The target is a NUDIX domain-containing protein from Lihuaxuella thermophila.

Target sequence: MIKCDVEGVMKVLVQCDMKESFYRFPGGSVEFSESAASAIQRECMEEYNLKIEVGELVAVAERLVEFDGQVHHSVTLFHKATLNDEDCKRECYRHKGYSHVQMLWKTFSESRKRPLYPEGILEHLQKGDNSVAHLVFGLYILRQ

Starting minibinder sequence: MSIFSRIYALMAGNPRAIDLFDRLQDGEDFSDETIREFLREVRSSARTPSDQQAFEDLLEIVRVLRARARQ

The predicted pose of the binder on its target:
Amino acid sequence: MIKCDVEGVMKVLVQCDMKESFYRFPGGSVEFSESAASAIQRECMEEYNLKIEVGELVAVAERLVEFDGQVHHSVTLFHKATLNDEDCKRECYRHKGYSHVQMLWKTFSESRKRPLYPEGILEHLQKGDNSVAHLVFGLYILRQ
Amino acid sequence: MSIFSRIYALMAGNPRAIDLFDRLQDGEDFSDETIREFLREVRSSARTPSDQQAFEDLLEIVRVLRARARQ
């Protein structure tokens, strides 16, 4: 299953809880018969009533997570995206279905103050390289 | 649906799992066995490929929240 995410302009738009205990890029699962770009657009509209313009792919991340003797492997596509000027002026975006979920604008420096998922992604995005990064992350949860 | 909303949807109908996850987000430290039991219970509710993807995200989030709680 391929998962994708959306990034904002000179600040990045991150999802978090109201306590900002960790950050994630907005996005979701790609459904059957849709592109990653279409999935990101659909999710932002469904969850936040936000229309986005999806730009270039910037990274492909593979995540291998081991739990209870089973390995899970996912692939996530990270795209640049933009909002219109009016929506960019908002300070926060509240999730339509979950009151404790929001999106906030953060600089890369601000984003580093909390864990951002997947771990290590900011370091690769900040390199300033315009090529598509291929990232592989290994996570081991509670080995038996 | 966003990753956060999919994770909470995965725990729908399981108030104990939701309570534990909320407490974990508040910084409470739980034993390995408690976390393992929680994750096994939530995994048993993952039926679709979308559910499975949400569970993988939950695994990553739990790992980092636990690391933060121990700082």
């Amino acid at each position: 299953m391929i998962k994708c995410d959306v990034e904002g302009v000179m600040k990045v738009l991150v999802q978090c809880d109201m306590k900002e205990s960790f950050y994630r890029f907005p996005g979701g699962s790609v459904e059957f018969s849709e592109s990653a770009a279409s999935a990101i657009q659909r999710e932002c509209m469904e969850e936040y009533n936000l229309k986005i313009e999806v730009g270039e792919l910037v990274a492909v991340a593979e995540r291998l997570v081991e739990f209870d003797g089973q390995v899970h492997h996912s692939v996530t596509l990270f795209h640049k995206a933009t909002l219109n000027d009016e929506d960019c002026k908002r300070e926060c975006y509240r999730h339509k279905g979950y009151s404790h979920v929001q999106m906030l604008w953060k600089t890369f420096s601000e984003s580093r103050k909390r864990p951002l998922y997947p771990e290590g992604i900011l370091e690769h995005l900040q390199k300033g390289d315009n090529s598509v990064a291929h990232l592989v992350f290994g996570l081991y949860i509670l080995r038996q | 649906m966003s990753i956060f909303s999919r994770i909470y949807a995965l725990m729908a109908g399981n108030p104990r799992a939701i309570d534990l996850f909320d407490r974990l987000q508040d910084g409470e430290d739980f034993s390995d066995e408690t976390i393992r039991e929680f994750l096994r219970e939530v995994r048993s509710s993952a039926r679709t490929p979308s559910d499975q993807q949400a569970f993988e995200d939950l695994l990553e989030i739990v790992r980092v929240l636990r690391a933060r709680a121990r700082q």

All structures and binding effects here are computed estimates that would need to be confirmed by experiment.

Trial 1 combines p.Phe4Tyr in the binder's first helix with p.Leu59Asn and p.Arg68Thr in its fourth. Our model estimates that they diminish binding. Neither this variant nor the starting design has a reliable placement on the target, so contacts cannot explain the drop. The starting design remains the incumbent, the best so far.

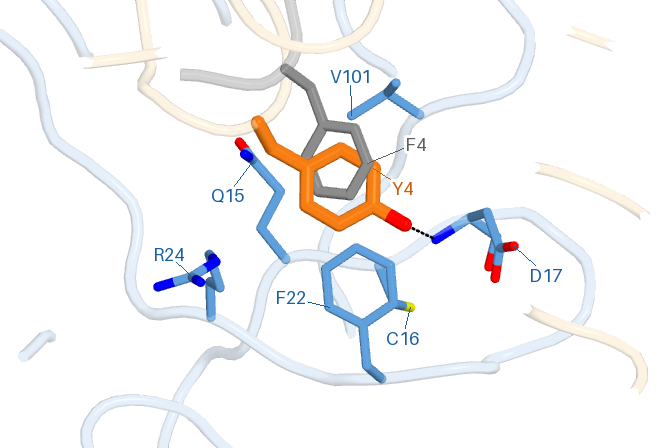
The p.Phe4Tyr edit with target Gln15, Phe22, Arg24 and Val101, showing the old side chain in gray, the new one in orange and target residues in blue. Here and below, any dashes link polar atoms that lie close in one sampled model; a bond that most other predictions lack is treated as absent in the text.

In trial 2, p.Ala9Arg leaves the binder's predicted hold on the target about as it was. A small side chain in the first helix becomes long and positively charged, but the docking stays uncertain, and the edit is not kept.

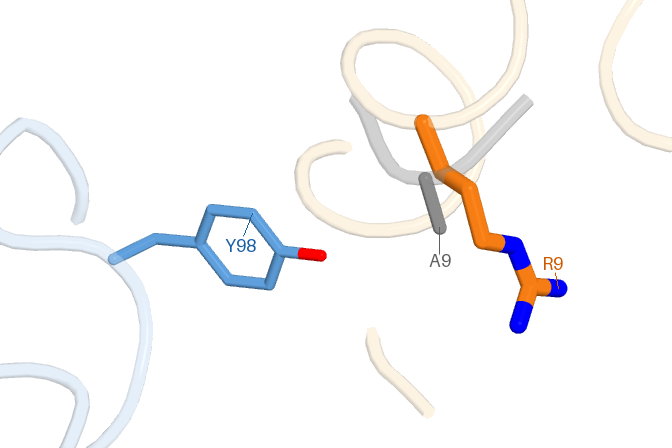
The p.Ala9Arg edit with target Tyr98.

Bottom line on p.Gln53Arg, trial 3: predicted binding essentially unaffected. The added charge on the fourth helix brings no dependable binding mode, so there are no contacts to interpret. The incumbent stands.

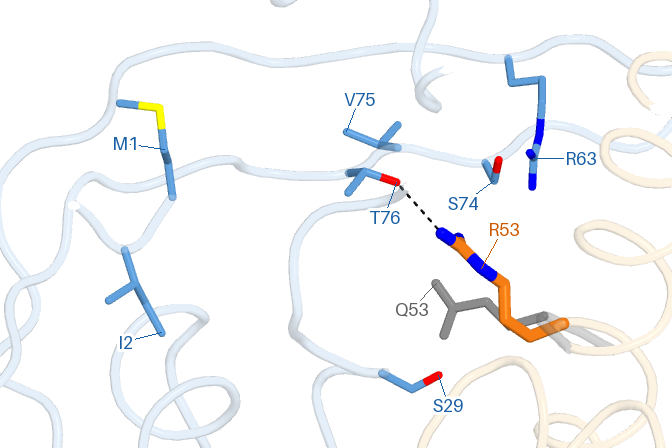
The p.Gln53Arg edit with target Ser29, Arg63 and Ser74.

For trial 4, our model estimates that p.Arg43Gln greatly boosts binding. The binder now takes a well-defined position, with Gln43 in its third helix resting against target Phe67. A shorter, neutral side chain may fit beside this ring more easily than arginine, although the earlier design offers no trustworthy contacts for comparison. This variant becomes the incumbent.

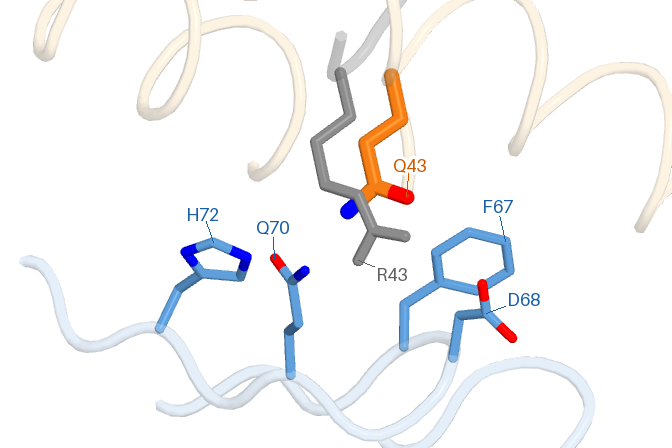
The p.Arg43Gln edit with target Phe67, Asp68, Gln70 and His72.

In trial 5, p.Tyr8Asn and p.Glu60Gln leave the predicted hold much looser than the incumbent's. Binder Tyr8, in the first helix, hydrogen-bonds to target Asp17 and lies against His100 and Val101. Binder Glu60, in the fourth, forms a salt bridge with target Arg24 and touches Leu139. With the ring and the charge both gone, the binder no longer docks convincingly. Either loss could be responsible, and both edits are dropped.

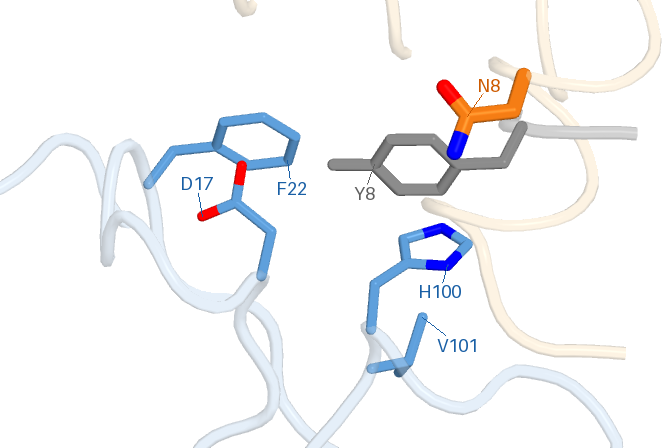
The p.Tyr8Asn edit with target Asp17, His100 and Val101.

Bottom line on trial 6, with p.Leu59Glu, p.Arg63Leu and p.Arg68Tyr in the fourth helix: far poorer predicted binding. In the incumbent, Leu59 nestles against target Val65, Phe67 and Ile141, binder Arg63 lies along target Leu139 and Ile141, and binder Arg68 is near the like-charged target Arg114. The variant has no reliable placement and is discarded. Putting a carboxylate on the hydrophobic patch under Leu59 is a plausible cause, but that edit is not tested alone.

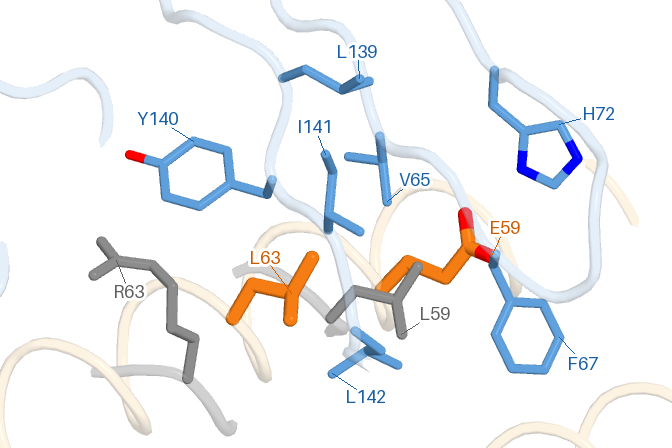
The p.Leu59Glu and p.Arg63Leu edits with target Val65, Phe67, Leu139 and Ile141.

For trial 7, our model estimates that p.Ser5Val boosts binding. Binder Ser5, in the first helix, touches target His95 and Tyr98 and hydrogen-bonds to the histidine. Valine gives up that bond, keeps both neighbours and also reaches target Val101. Nonpolar contact seems to be worth more here than the hydroxyl, and the edit joins the incumbent.

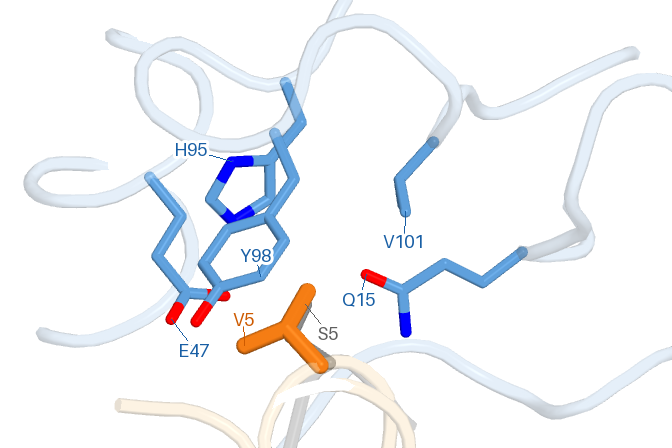
The p.Ser5Val edit with target His95, Tyr98 and Val101.

In trial 8, p.Arg63His and p.Val64Gln leave the predicted hold much tighter. Binder Arg63 by now touches only target Ile141, whereas histidine covers Leu139 too. Position 64 meets target Pro115 with either side chain. Elsewhere, binder Arg36 gains a hydrogen bond to the backbone of target Leu142, binder Phe55 meets target His72, and binder Glu60 pairs with target Arg63. The fourth helix may be seating better, though the credit cannot be divided between the edits. Both are carried forward.

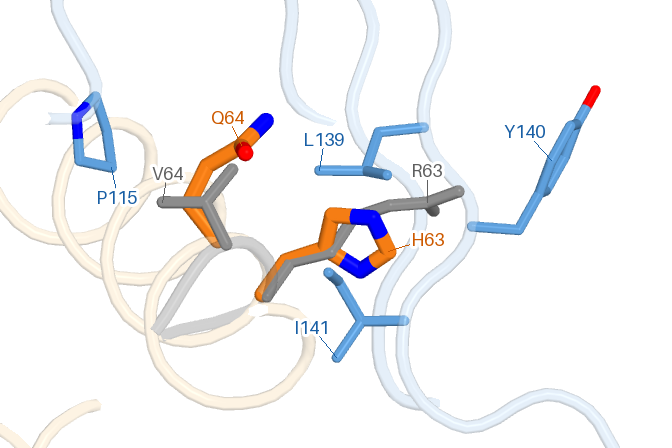
The p.Arg63His and p.Val64Gln edits with target Pro115, Leu139 and Ile141.

Bottom line on p.Glu56Val, trial 9: poorer predicted binding. From the fourth helix, binder Glu56 lies across target Arg63, Val65 and His72, making a salt bridge with the arginine and a hydrogen bond to Ser74. Valine preserves the packing but can make neither polar interaction, which probably explains the loss. Glu56 stays.

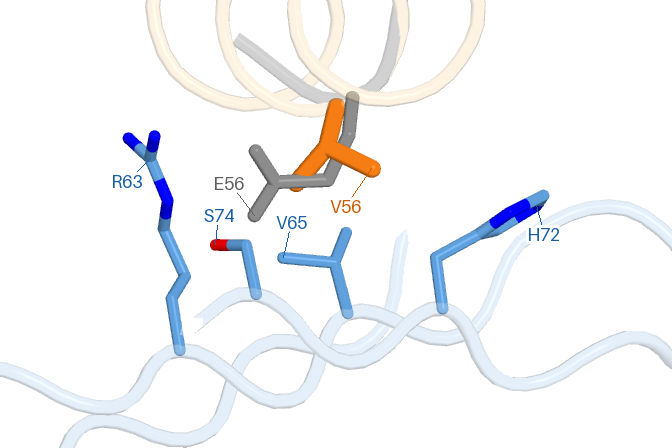
The p.Glu56Val edit with target Arg63, Val65, His72 and Ser74.

For trial 10, our model estimates that p.Arg36Ile diminishes binding. Binder Arg36, in the third helix, touches target Phe67 and Leu142 and hydrogen-bonds to the latter's backbone. Isoleucine retains Leu142 and picks up Gln144, but loses Phe67 and the bond. A new contact between binder Arg40 and target Asp68 apparently does not make up for arginine's reach and polar tip. The incumbent is unchanged.

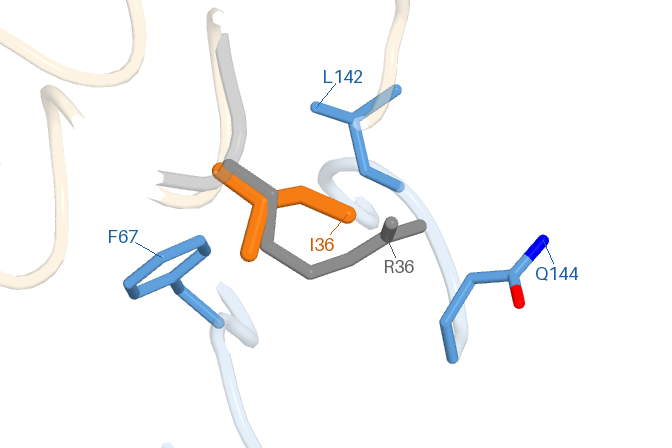
The p.Arg36Ile edit with target Phe67, Leu142 and Gln144.

In trial 11, p.Glu56Asp and p.Ile61Trp, both in the fourth helix, leave the predicted hold far looser. Aspartate has the same charge as glutamate but is shorter, and it touches only target Val65, losing the links to Arg63 and Ser74. Binder Ile61 lies against target Phe22 and Arg24, while the bulkier tryptophan meets Ser21 and Phe22. Contacts also shift at the binder's N-terminal end, where Tyr8 leaves target Val101. Lost reach and added bulk may both contribute, and neither edit is kept.

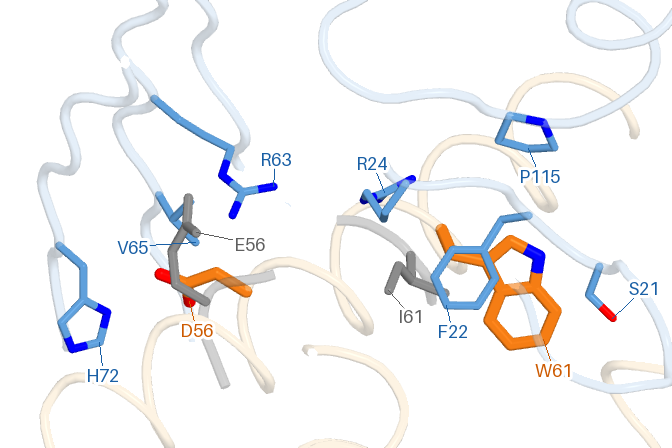
The p.Glu56Asp and p.Ile61Trp edits with target Phe22, Arg24, Arg63 and Val65.

Bottom line on trial 12, with p.Gln25Thr, p.Ile61Ala and p.Arg68Ala: much poorer predicted binding. Binder Gln25, in the second helix, hydrogen-bonds to target Asp17 and Ser21, and threonine bonds to Lys19 instead. Binder Ala61 keeps target Phe22 but misses Arg24. Binder Ala68 escapes the like charge of target Arg114, yet also loses Pro115. The bond from binder Tyr8 to target Asp17 goes too. Shortening these side chains together seems to undermine the fit, and the set is rejected.

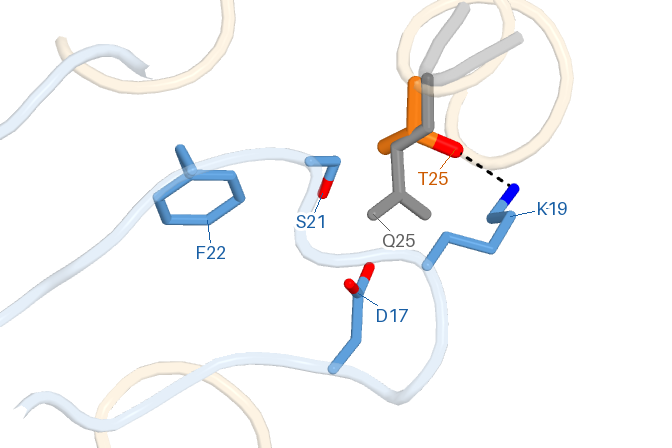
The p.Gln25Thr edit with target Asp17, Lys19 and Ser21.

For trial 13, our model estimates that p.Phe30Pro, p.Ser50Met and p.Ala67Arg together boost binding. Position 30, in a binder loop, has no consistent target contact before or after. In the fourth helix, Met50 replaces a hydrogen bond to target Ser29 with packing, and Arg67 just grazes target Glu119, where alanine had no steady partner. Binder Arg68 comes to rest against target Arg114, while binder Glu60 loses its salt bridge with target Arg63. These mixed changes do not clearly explain the gain. All three edits enter the incumbent.

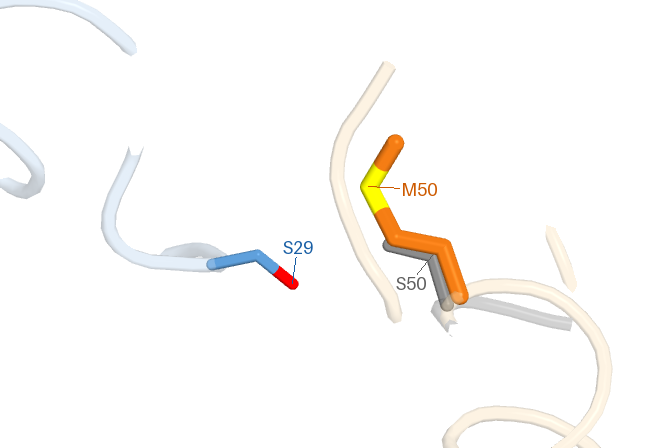
The p.Ser50Met edit with target Ser29.

In trial 14, p.Glu56Met leaves the predicted hold looser. Methionine spreads over target Arg63, Val65, His72, His73 and Ser74, but cannot replace glutamate's salt bridge or hydrogen bond. Neighbouring binder Asp57 also loses its salt bridge with target Arg24. Taken with the valine and aspartate variants, this suggests that the site needs a negative charge on a sufficiently long side chain. Glu56 is retained.

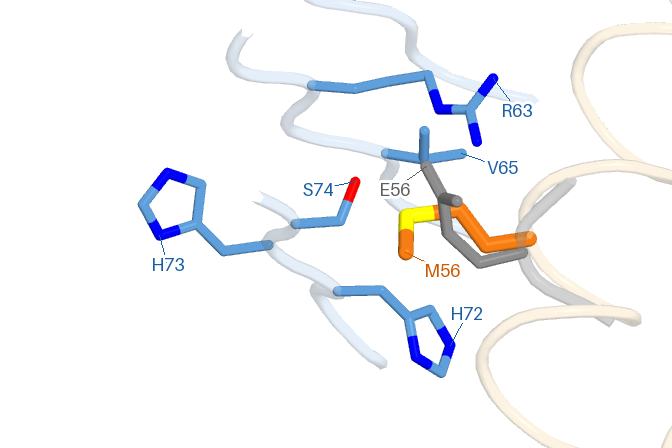
The p.Glu56Met edit with target Arg63, Val65, His72, His73 and Ser74.

Bottom line on p.Phe4His with p.Asp26Trp, trial 15: far poorer predicted binding. Binder Phe4 sits among target Gln15, Cys16, Phe22, Arg24 and Val101. Histidine loses Val101, although it adds a hydrogen bond to the Phe22 backbone. In the second helix, binder Asp26 pairs with target Lys19, whereas tryptophan lies against Arg114. Binder Ser2 also loses its bonds to target Glu47. The binder appears to have shifted, and either edit could be the cause. Both are dropped.

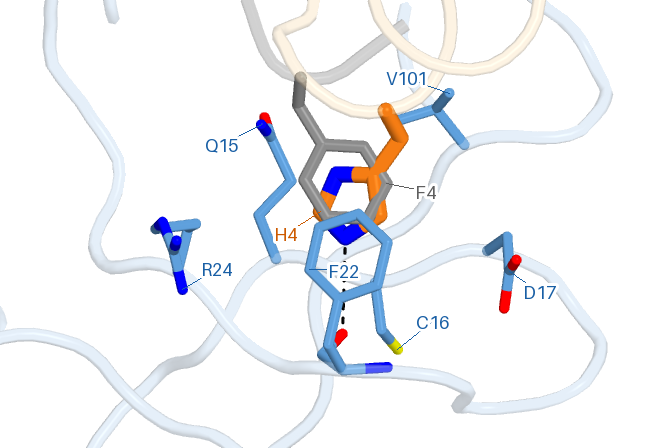
The p.Phe4His edit, with the old binder laid onto the new pose, among target Gln15, Cys16, Phe22, Arg24 and Val101.

For trial 16, our model estimates that p.Leu65Ile sharply diminishes binding. Binder Leu65, in the fourth helix, rests on target Ser21, while isoleucine only brushes Ser21 and Pro115. Despite new polar contacts elsewhere, binder Tyr8 comes away from target His100 and Val101. The local change seems small for such a loss, so branching nearer the backbone may be disturbing how the helices sit. Leu65 stays.

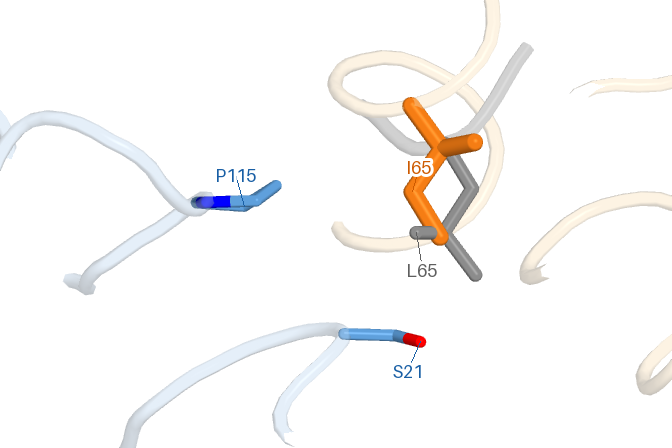
The p.Leu65Ile edit with target Ser21 and Pro115.

In trial 17, p.Met1Trp leaves the predicted hold looser. At the binder's N-terminus, methionine lies against target Tyr98. Tryptophan gives that up for Glu47, His95 and Gly97. The flexible chain may suit the tyrosine better than the large ring suits its new, more polar surroundings. The edit is not kept.

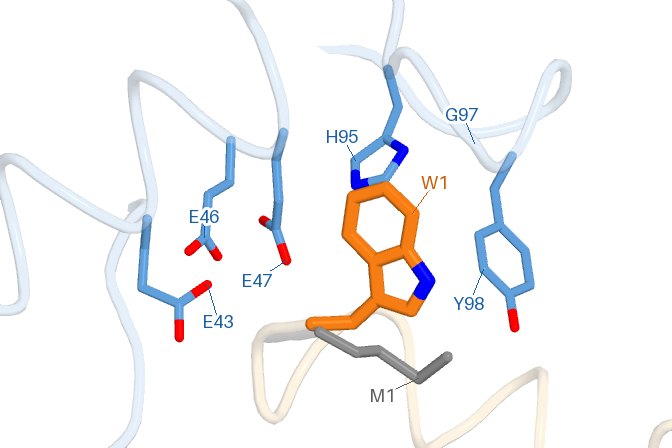
The p.Met1Trp edit with target Glu47, His95, Gly97 and Tyr98.

Bottom line on p.Leu59Met, trial 18: predicted binding about the same. Methionine keeps leucine's contacts with target Val65, Phe67 and Ile141 and adds His72. Possibly offsetting this, binder Arg36 loses its bond to the target Leu142 backbone, binder Gln43 leaves target Phe67, and binder His63 leaves target Ile141. The patch seems to accept either nonpolar side chain, and the incumbent stands.

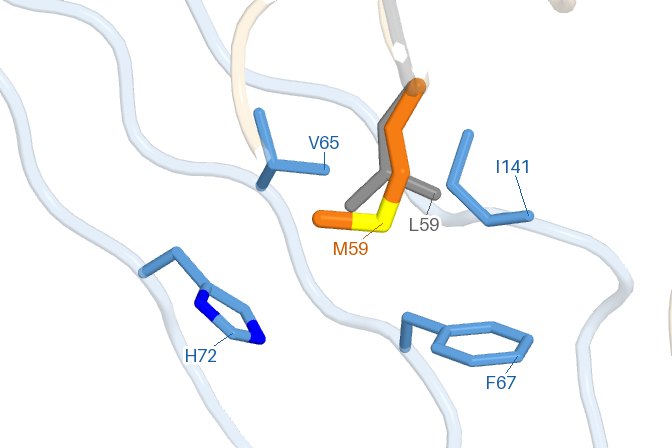
The p.Leu59Met edit with target Val65, Phe67, His72 and Ile141.

The best design overall comes from trial 13 and carries p.Ser5Val, p.Phe30Pro, p.Arg43Gln, p.Ser50Met, p.Arg63His, p.Val64Gln and p.Ala67Arg. It docks in a well-defined way and is predicted to bind far better than the start.

Final sequence: MSIFVRIYALMAGNPRAIDLFDRLQDGEDPSDETIREFLREVQSSARTPMDQQAFEDLLEIVHQLRRRARQ

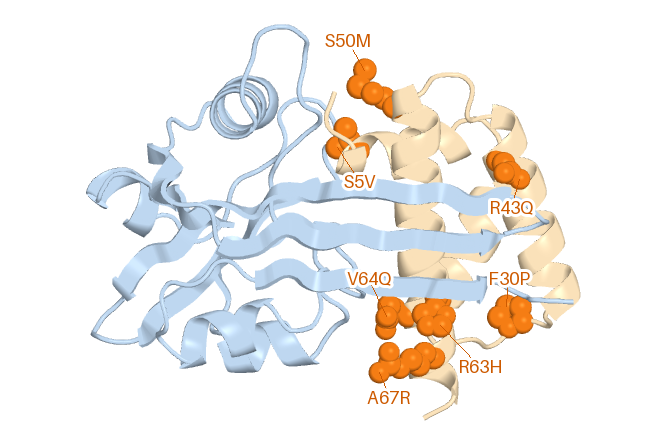
The whole final complex, with the target in pale blue, the binder in pale orange and side chains that differ from the start as orange spheres.

Against this target, the predictions favor nonpolar cover for the strand residues Val65, Phe67, Leu139 and Ile141. Leucine or methionine serves at binder position 59, supported by Phe55 and His63. From the third helix, they favor neutral glutamine over arginine at position 43 beside target Phe67, and arginine over isoleucine at position 36, where it reaches the target Leu142 backbone.

Next to this patch, target Arg24 and Arg63 are met by the binder's acidic Glu56, Asp57 and Glu60. The evidence is clearest for position 56, where glutamate does better than either nonpolar replacement.

The binder's N-terminal end covers target Phe22, Tyr98 and Val101. Single edits there favor valine over serine at position 5 and methionine over tryptophan at position 1. Aromatic Phe4 and Tyr8 also appear worth keeping, as do Ile61 against target Phe22 and the polar Gln25 and Asp26 facing the target's Asp17 to Ser21 stretch, although these are only changed in combination.

The predictions argue against isoleucine at binder position 65 and against trading the polar links of Arg36 or Glu56 for packing alone. With less certainty, they discourage a charge at position 59 and a much larger or smaller side chain at position 61.